# Nanobody variants against a Dyella FCP1 homology domain-containing protein

The target was an FCP1 homology domain-containing protein from Dyella.

Target sequence: MILYLDFDGVLHAEDVALDAQHRPFLRGPGTLFEHADCLATALAPYPQVAIVLSTNWVRVKSFRYAVQRLPLELRRRVIGATWHSRFAVQDELHFWWLHSASRYDQIVGDVSRRRPRWWLALDDDAHGWPASALAHLVHCDSQHGLGEPRALRQLEERLAAQCAARPSAP

Starting nanobody, numbered sequentially along the chain: EVQLVESGGGLVQAGGSLRLSCAASGFTFDDDYDGWYRQAPGKQRVVVASIDSSDFTAYPDSVKGRFTISRDNAKNTVYLQMNSLKPEDTAVYYCAKLSVELMGRLHWGQGTQVTVSS

Computed backbone of the complex, before any changes:
Amino acid sequence: MILYLDFDGVLHAEDVALDAQHRPFLRGPGTLFEHADCLATALAPYPQVAIVLSTNWVRVKSFRYAVQRLPLELRRRVIGATWHSRFAVQDELHFWWLHSASRYDQIVGDVSRRRPRWWLALDDDAHGWPASALAHLVHCDSQHGLGEPRALRQLEERLAAQCAARPSAP
Amino acid sequence: EVQLVESGGGLVQAGGSLRLSCAASGFTFDDDYDGWYRQAPGKQRVVVASIDSSDFTAYPDSVKGRFTISRDNAKNTVYLQMNSLKPEDTAVYYCAKLSVELMGRLHWGQGTQVTVSS
């Protein structure tokens, strides 16, 4: 079971930039990762849920840097990211495809490689999502992320539904 | 605020040439990536030229040898020279910039129409 996790517009507001020392900061109110603990609490009943990072932080900083920003309860769930540096060894048109692909396209590319039984995306970017796939998206407001009660409730409801439908241990 | 403005589109006969320009504003980094995309009616937007931060360029086979991307960093402007144009090149052309300063967000221009008549 995989949760695809974005950072900007989910764990904090979306308007993140880099300072002169190449460090991420919010250009508006709030604090980076201020909603990470509520995500950890929502996942606590479901130890089987792994996290794959679907955030530009992996590409812009690094996978290790992005993982290290998460609290321990989330960090130990992380199994990878939708982006990997080995993608850059392909031709440059594939490189541009990876960088210009919608968030949906990036996520389903990883879904096709990992083939999870169940997956959910937690993201503020609904661009490019077909109607048939919206059941997989918990769509966050870009300013409030998981701080919005509707988004957090939707996440909890979809996690609970998967538990209620959980197959017998294979 | 990041803005990309394309210009230079229009109507041209097959075999002709056009030069597109993309003026960028609101960027402060030199390590950005630039590209040109096109979208024909009813088709997906596809890359037709790219240039990375080291000025390395790439093109799909459909335009290789006919299209050339270039950049003038002093003017914050990216160009697409299109030669030997074909009716199949008819599309809306978009410039794109991937901004590292803005966490790798890809920014799009509004597009410019290129129409190639037979």

All structures, gains, losses and neutral effects described here were computed, not measured.

## Trial 1: T57R

In the T57R variant, the predicted interaction with the target was preserved. Neither threonine nor arginine made a stable contact from this CDR2 position. Elsewhere, binder V47 picked up target W96 and binder M103 reached target V60, but the starting design remained the current lead.

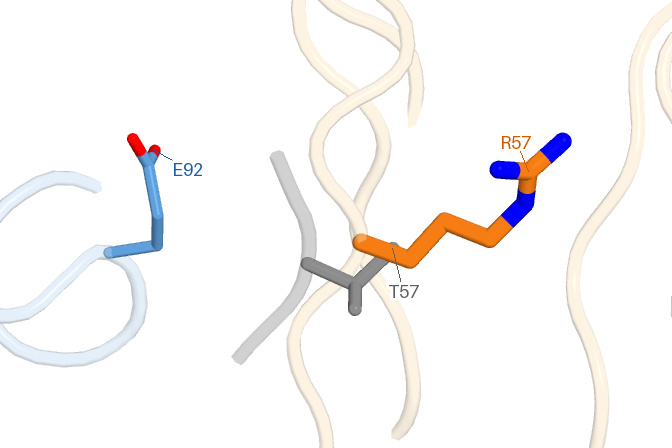
T57R near target E92, with the old side chain in gray, the new one in orange and the target in blue. Each close-up shows one of several predicted models, with close polar atoms joined by dashes; the description keeps to bonds found in a majority of the models.

## Trial 2: A58V

The A58V variant showed essentially unchanged predicted binding and was not kept. In CDR2, alanine had rested against target E92, whereas the bulkier valine only grazed E92 and H94.

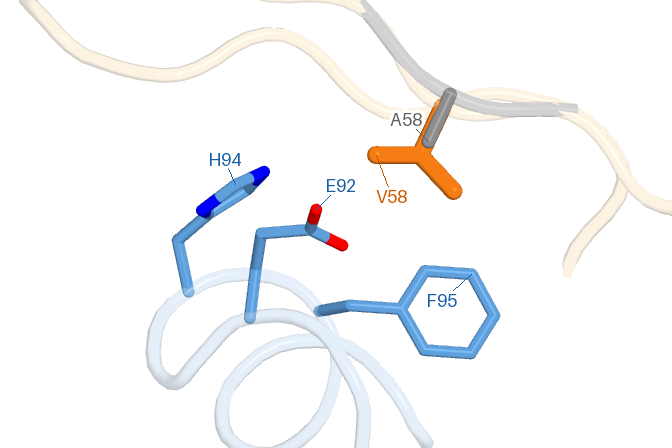
A58V with target E92, H94 and F95, the old binder superimposed on the new pose.

## Trial 3: T57I

T57I did not appreciably move predicted binding and was set aside. Isoleucine, like threonine, found no lasting partner, although binder M103 again reached target V60. Position 57 appeared to tolerate quite different side chains.

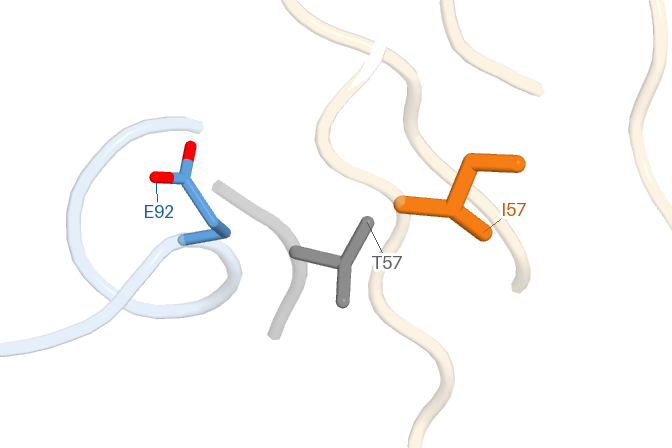
T57I beside target E92.

## Trial 4: L106D

In the L106D variant, the modelled interaction was weakened, so leucine stayed. This CDR3 residue had packed against target S100, and with aspartate the binder could not be placed reliably. A negative charge may have been unwelcome here, but there was no dependable structure to show why.

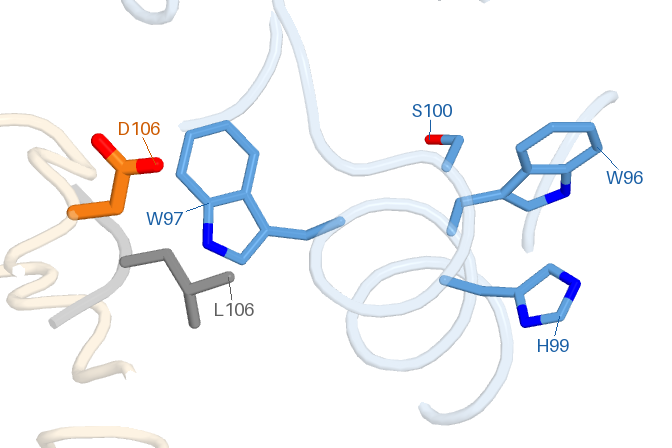
L106D with target W96, W97, H99 and S100.

## Trial 5: G35W

The G35W variant showed reduced predicted binding and was dropped. The CDR1 glycine had lightly brushed target W96, while the mutant gave no trustworthy pose. Tryptophan was probably too large for a site that had held no side chain.

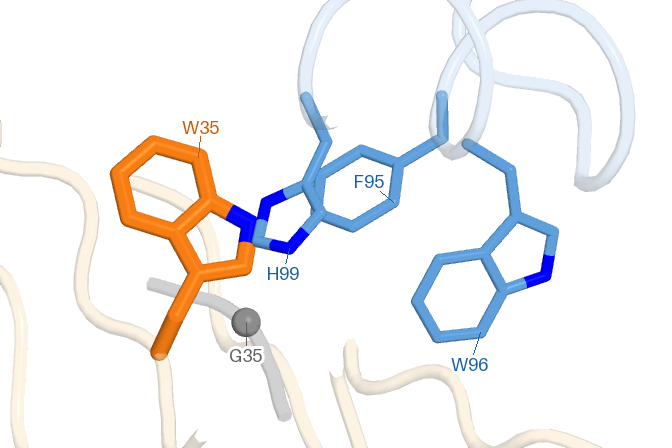
G35W with target F95, W96 and H99.

## Trial 6: L102Y

L102Y improved predicted binding and became the current lead. In CDR3, leucine had only skimmed target V16, A17 and R27, but tyrosine packed against A17 and R27. Its flat ring plausibly offered the arginine a better surface to lie on. Binder F29 also gained packing with target L18 and H22, as did binder V47 with target W96.

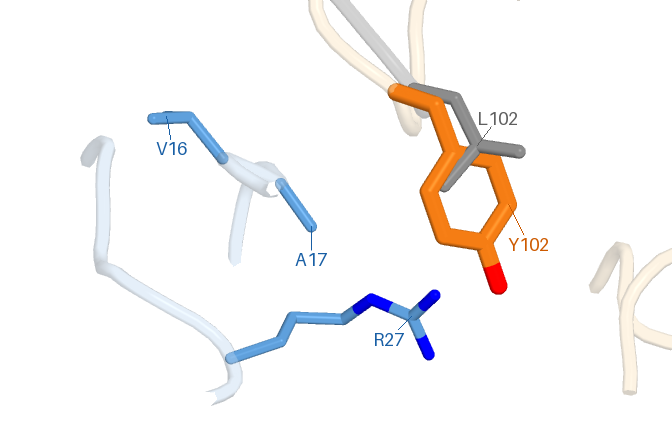
L102Y with target V16, A17 and R27.

## Trial 7: A58K

In the A58K variant, the computed interaction stayed about level with the current lead, which was retained. Lysine exchanged alanine's packing on target E92 for glancing contacts with D91, E92, H94 and F95. It formed no salt bridge despite the neighbouring acids.

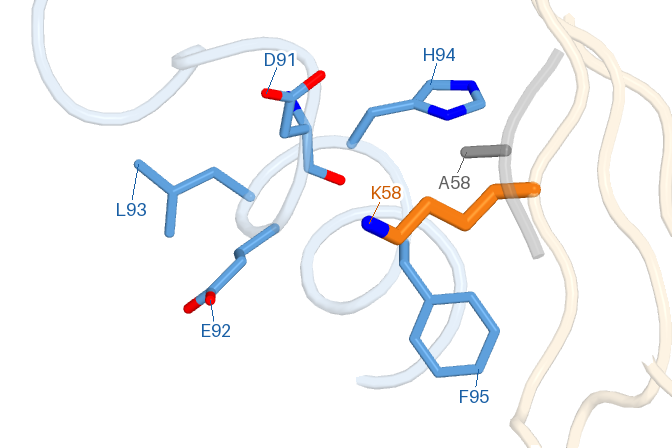
A58K with target D91, E92, L93, H94 and F95.

## Trial 8: D52S

The D52S variant showed much the same predicted binding and was not adopted. This CDR2 aspartate had sat near the like-charged target E92 in the starting design, but had no persistent contact in the current lead. Neither did serine, suggesting there was little repulsion to relieve.

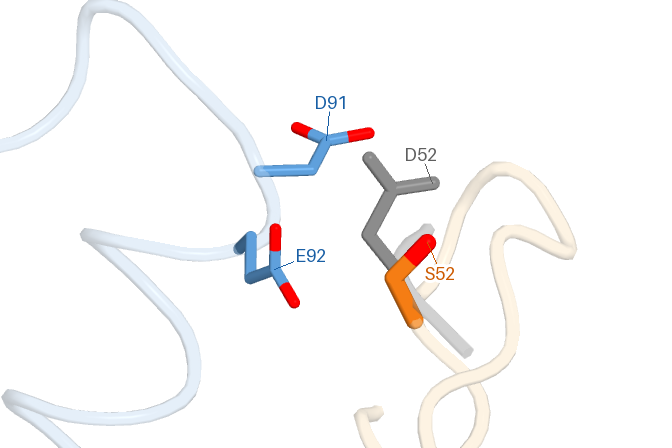
D52S with target D91 and E92.

## Trial 9: E101D

E101D severely impaired predicted binding and was discarded. The CDR3 glutamate had shared a backbone-to-backbone hydrogen bond with L18, on a target strand, and the aspartate variant had no reliable pose. Aspartate keeps the charge on a chain one carbon shorter, so reach or backbone preference may have mattered.

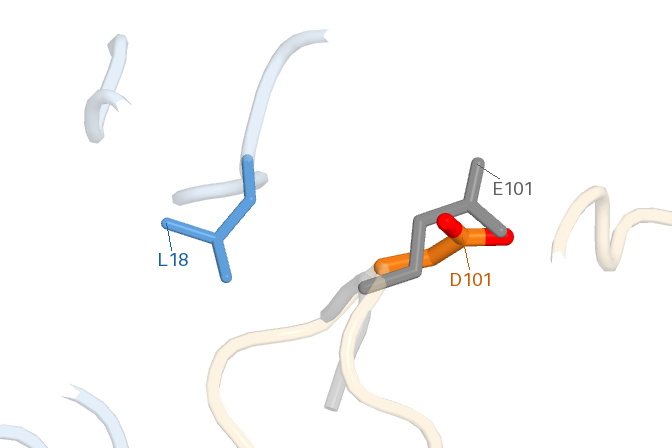
E101D beside target L18.

## Trial 10: R105E

In the R105E variant, the predicted interaction was weakened, and arginine was retained. From CDR3, it had formed salt bridges with E14 and D15 in a target loop. Glutamate instead put a negative charge near E14. The reversal likely outweighed new packing of binder Y37 on target W96 and binder M103 on target A17.

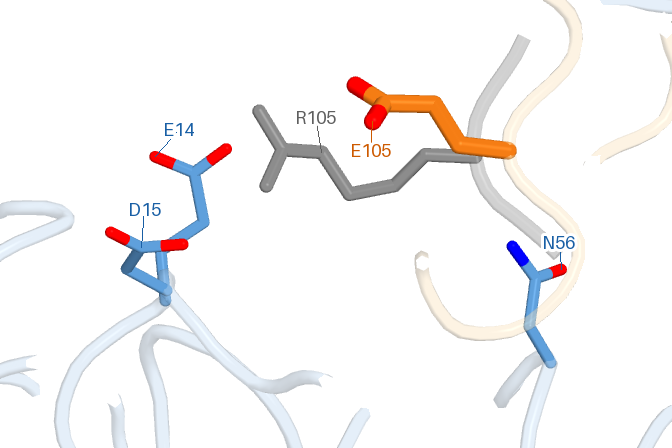
R105E with target E14, D15 and N56.

## Trial 11: L98E and L106K

The variant with L98E and L106K showed improved predicted binding, and both CDR3 mutations joined L102Y in the current lead. Binder L98 had packed against target H99, whereas E98 formed a salt bridge with target R59. Binder L106 had only grazed target H99, whereas K106 donated a hydrogen bond to the backbone of the target's own L98.

The pose also shifted. Binder V47 moved from target W96 to H99, binder Y33 settled against target L98, and binder Y37 hydrogen-bonded to the target H99 backbone. Polar partners seemed to suit this patch, though the gain could not be assigned to either mutation alone.

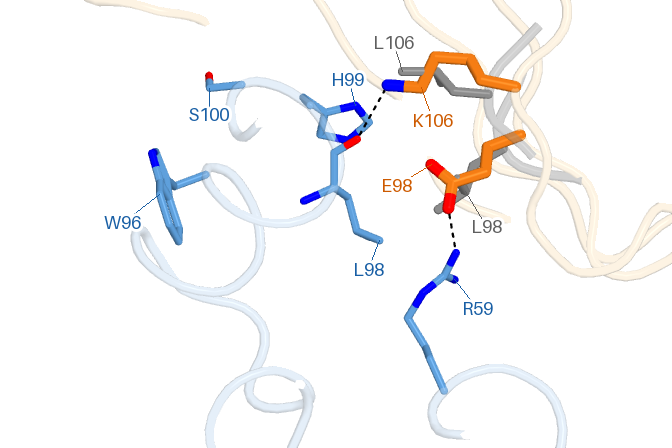
L98E and L106K with target R59, W96, L98, H99 and S100.

## Trial 12: A58Y

A58Y strengthened predicted binding and was carried into the current lead. In the shifted pose, alanine already lay against F95 on a target helix, and tyrosine kept that partner, presumably covering more of its ring. The neutral valine and lysine had been tried in the earlier pose. Binder S50 also gained a hydrogen bond to target H99, while binder Y37 lost its bond to that residue's backbone.

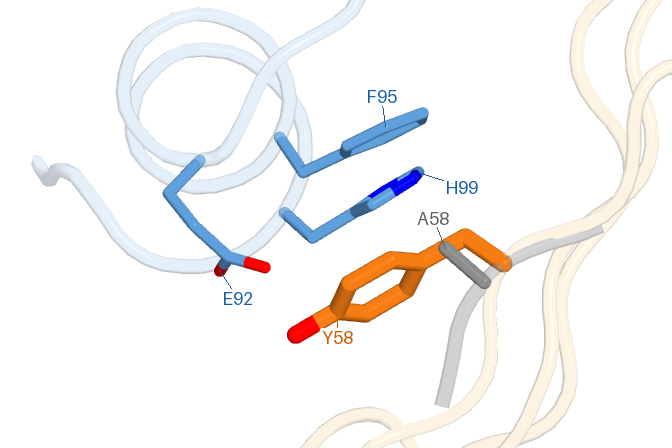
A58Y with target E92, F95 and H99.

## Trial 13: K106I

In the K106I variant, the modelled interaction was weakened, so lysine stayed. Isoleucine, with no side-chain donor, lost the hydrogen bond to the target L98 backbone and found no stable substitute. Binder Y58 gained packing on target H99, but binder Y37 lost a hydrogen bond to it. This suggested that lysine contributed in its own right.

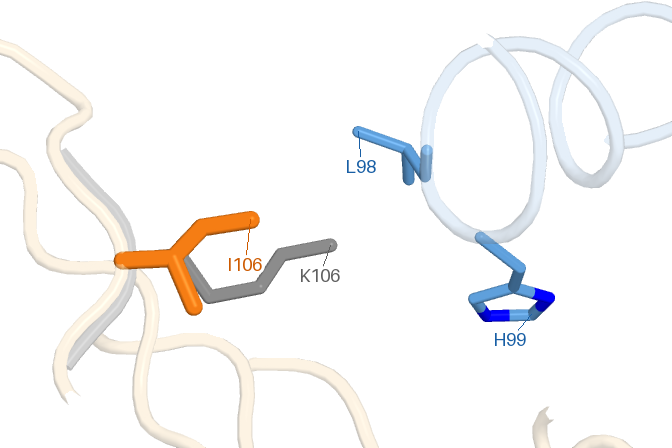
K106I with target L98 and H99.

## Trial 14: R105G

The R105G variant showed reduced predicted binding and was not kept. Arginine had hydrogen-bonded to the target E14 backbone and had both packed against and salt-bridged target D15. Glycine merely brushed target N56. Together with R105E, this implied that the acidic loop rewarded a positive partner, beyond the simple absence of repulsion.

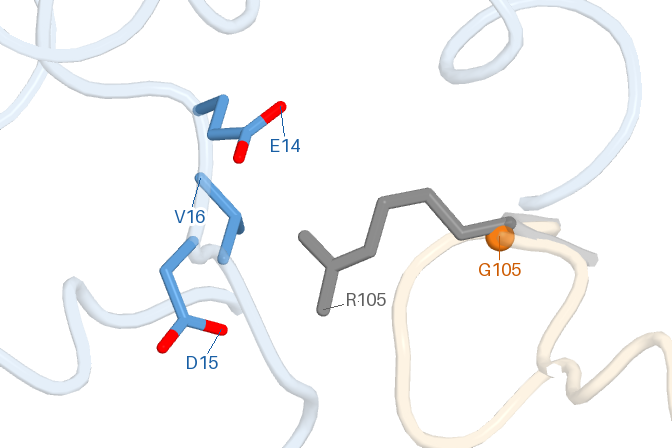
R105G with target E14, D15 and V16.

## Trial 15: F29Y and K106Q

F29Y and K106Q together sharply impaired predicted binding, and neither was retained. In CDR1, phenylalanine had packed against target L18 and H22, while tyrosine made only faint contact with L18 and D19. Glutamine lost lysine's hydrogen bond to the target L98 backbone and scarcely reached that residue. Both sites loosened, so their shares of the loss could not be separated.

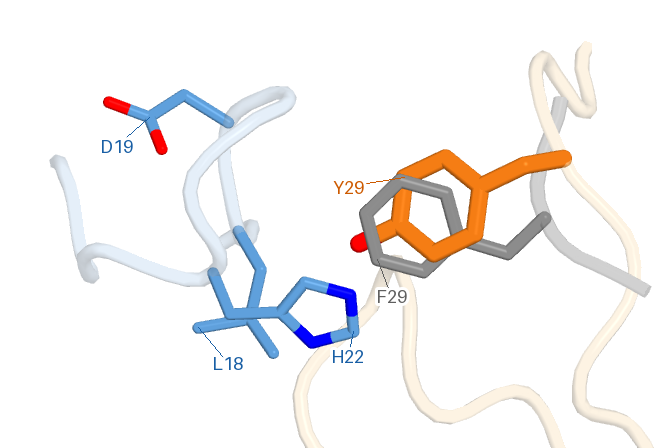
F29Y with target L18, D19 and H22.

## Trial 16: Y58F

In the Y58F variant, the predicted interaction was preserved, and the current lead kept tyrosine. Phenylalanine still packed against target F95 and added H99. Binder Y33 switched its hydrogen bond from target H94 to H99, and binder Y37 lost its bond to H99. The ring at position 58 therefore seemed more important than the hydroxyl.

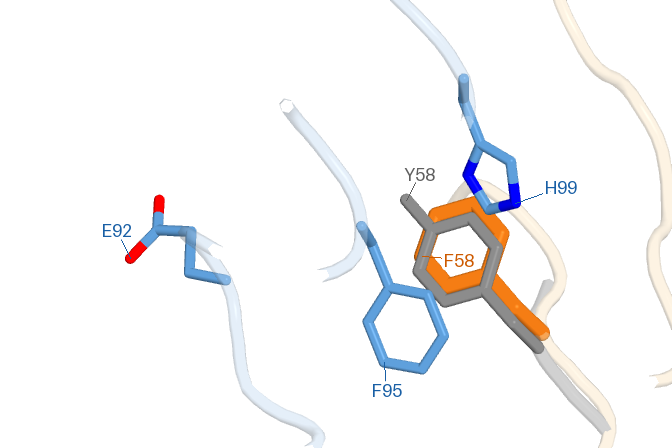
Y58F with target E92, F95 and H99.

## Trial 17: E101L

The E101L variant showed greatly reduced predicted binding and was dropped. Leucine kept the backbone hydrogen bond with target L18, and binder V100 gained packing on target V60. However, binder F29 lost its packing on target L18 and H22, and binder Y37 lost its hydrogen bond to target H99. The contact at position 101 itself did not explain the loss. Since aspartate also fared poorly, glutamate may have helped position the surrounding binder loops.

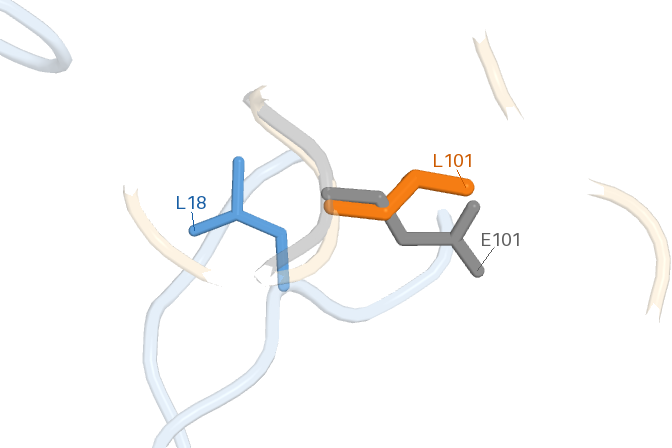
E101L beside target L18.

## The design with A58Y, L98E, L102Y and L106K

The best design overall carried these four mutations and ranked far above the start in predicted binding.

Final sequence: EVQLVESGGGLVQAGGSLRLSCAASGFTFDDDYDGWYRQAPGKQRVVVASIDSSDFTYYPDSVKGRFTISRDNAKNTVYLQMNSLKPEDTAVYYCAKESVEYMGRKHWGQGTQVTVSS

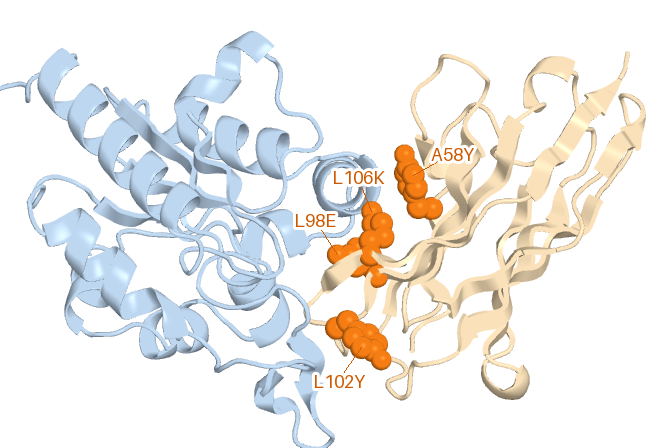
The whole final complex, with the target in pale blue, the binder in pale orange and the side chains that differ from the start as orange spheres.

## What the predictions favored

In CDR3, the predictions favored charges matched to the target: R105 at the acidic target E14 and D15 loop, and E98 opposite target R59, the latter tested only alongside K106, which bonded to the target L98 backbone. They also preferred an aromatic Y102 against target A17 and R27, and glutamate at position 101, whose backbone paired with target L18. Binder M103, never varied, packed among target V16, L18, W57 and V60, and both it and G104 made backbone hydrogen bonds to target N56.

Outside CDR3, an aromatic ring at position 58, either tyrosine or phenylalanine, suited target F95. Binder F29 covered target L18 and H22. Binder Y33, Y37, V47, S50, D52 and F56 completed the modelled interface along the target stretch from Q90 to H99, while position 57 mattered little.

The predictions disfavored tryptophan at binder position 35, aspartate or leucine at 101, removal or reversal of the charge at 105, aspartate or isoleucine at 106, and the combination of F29Y with K106Q.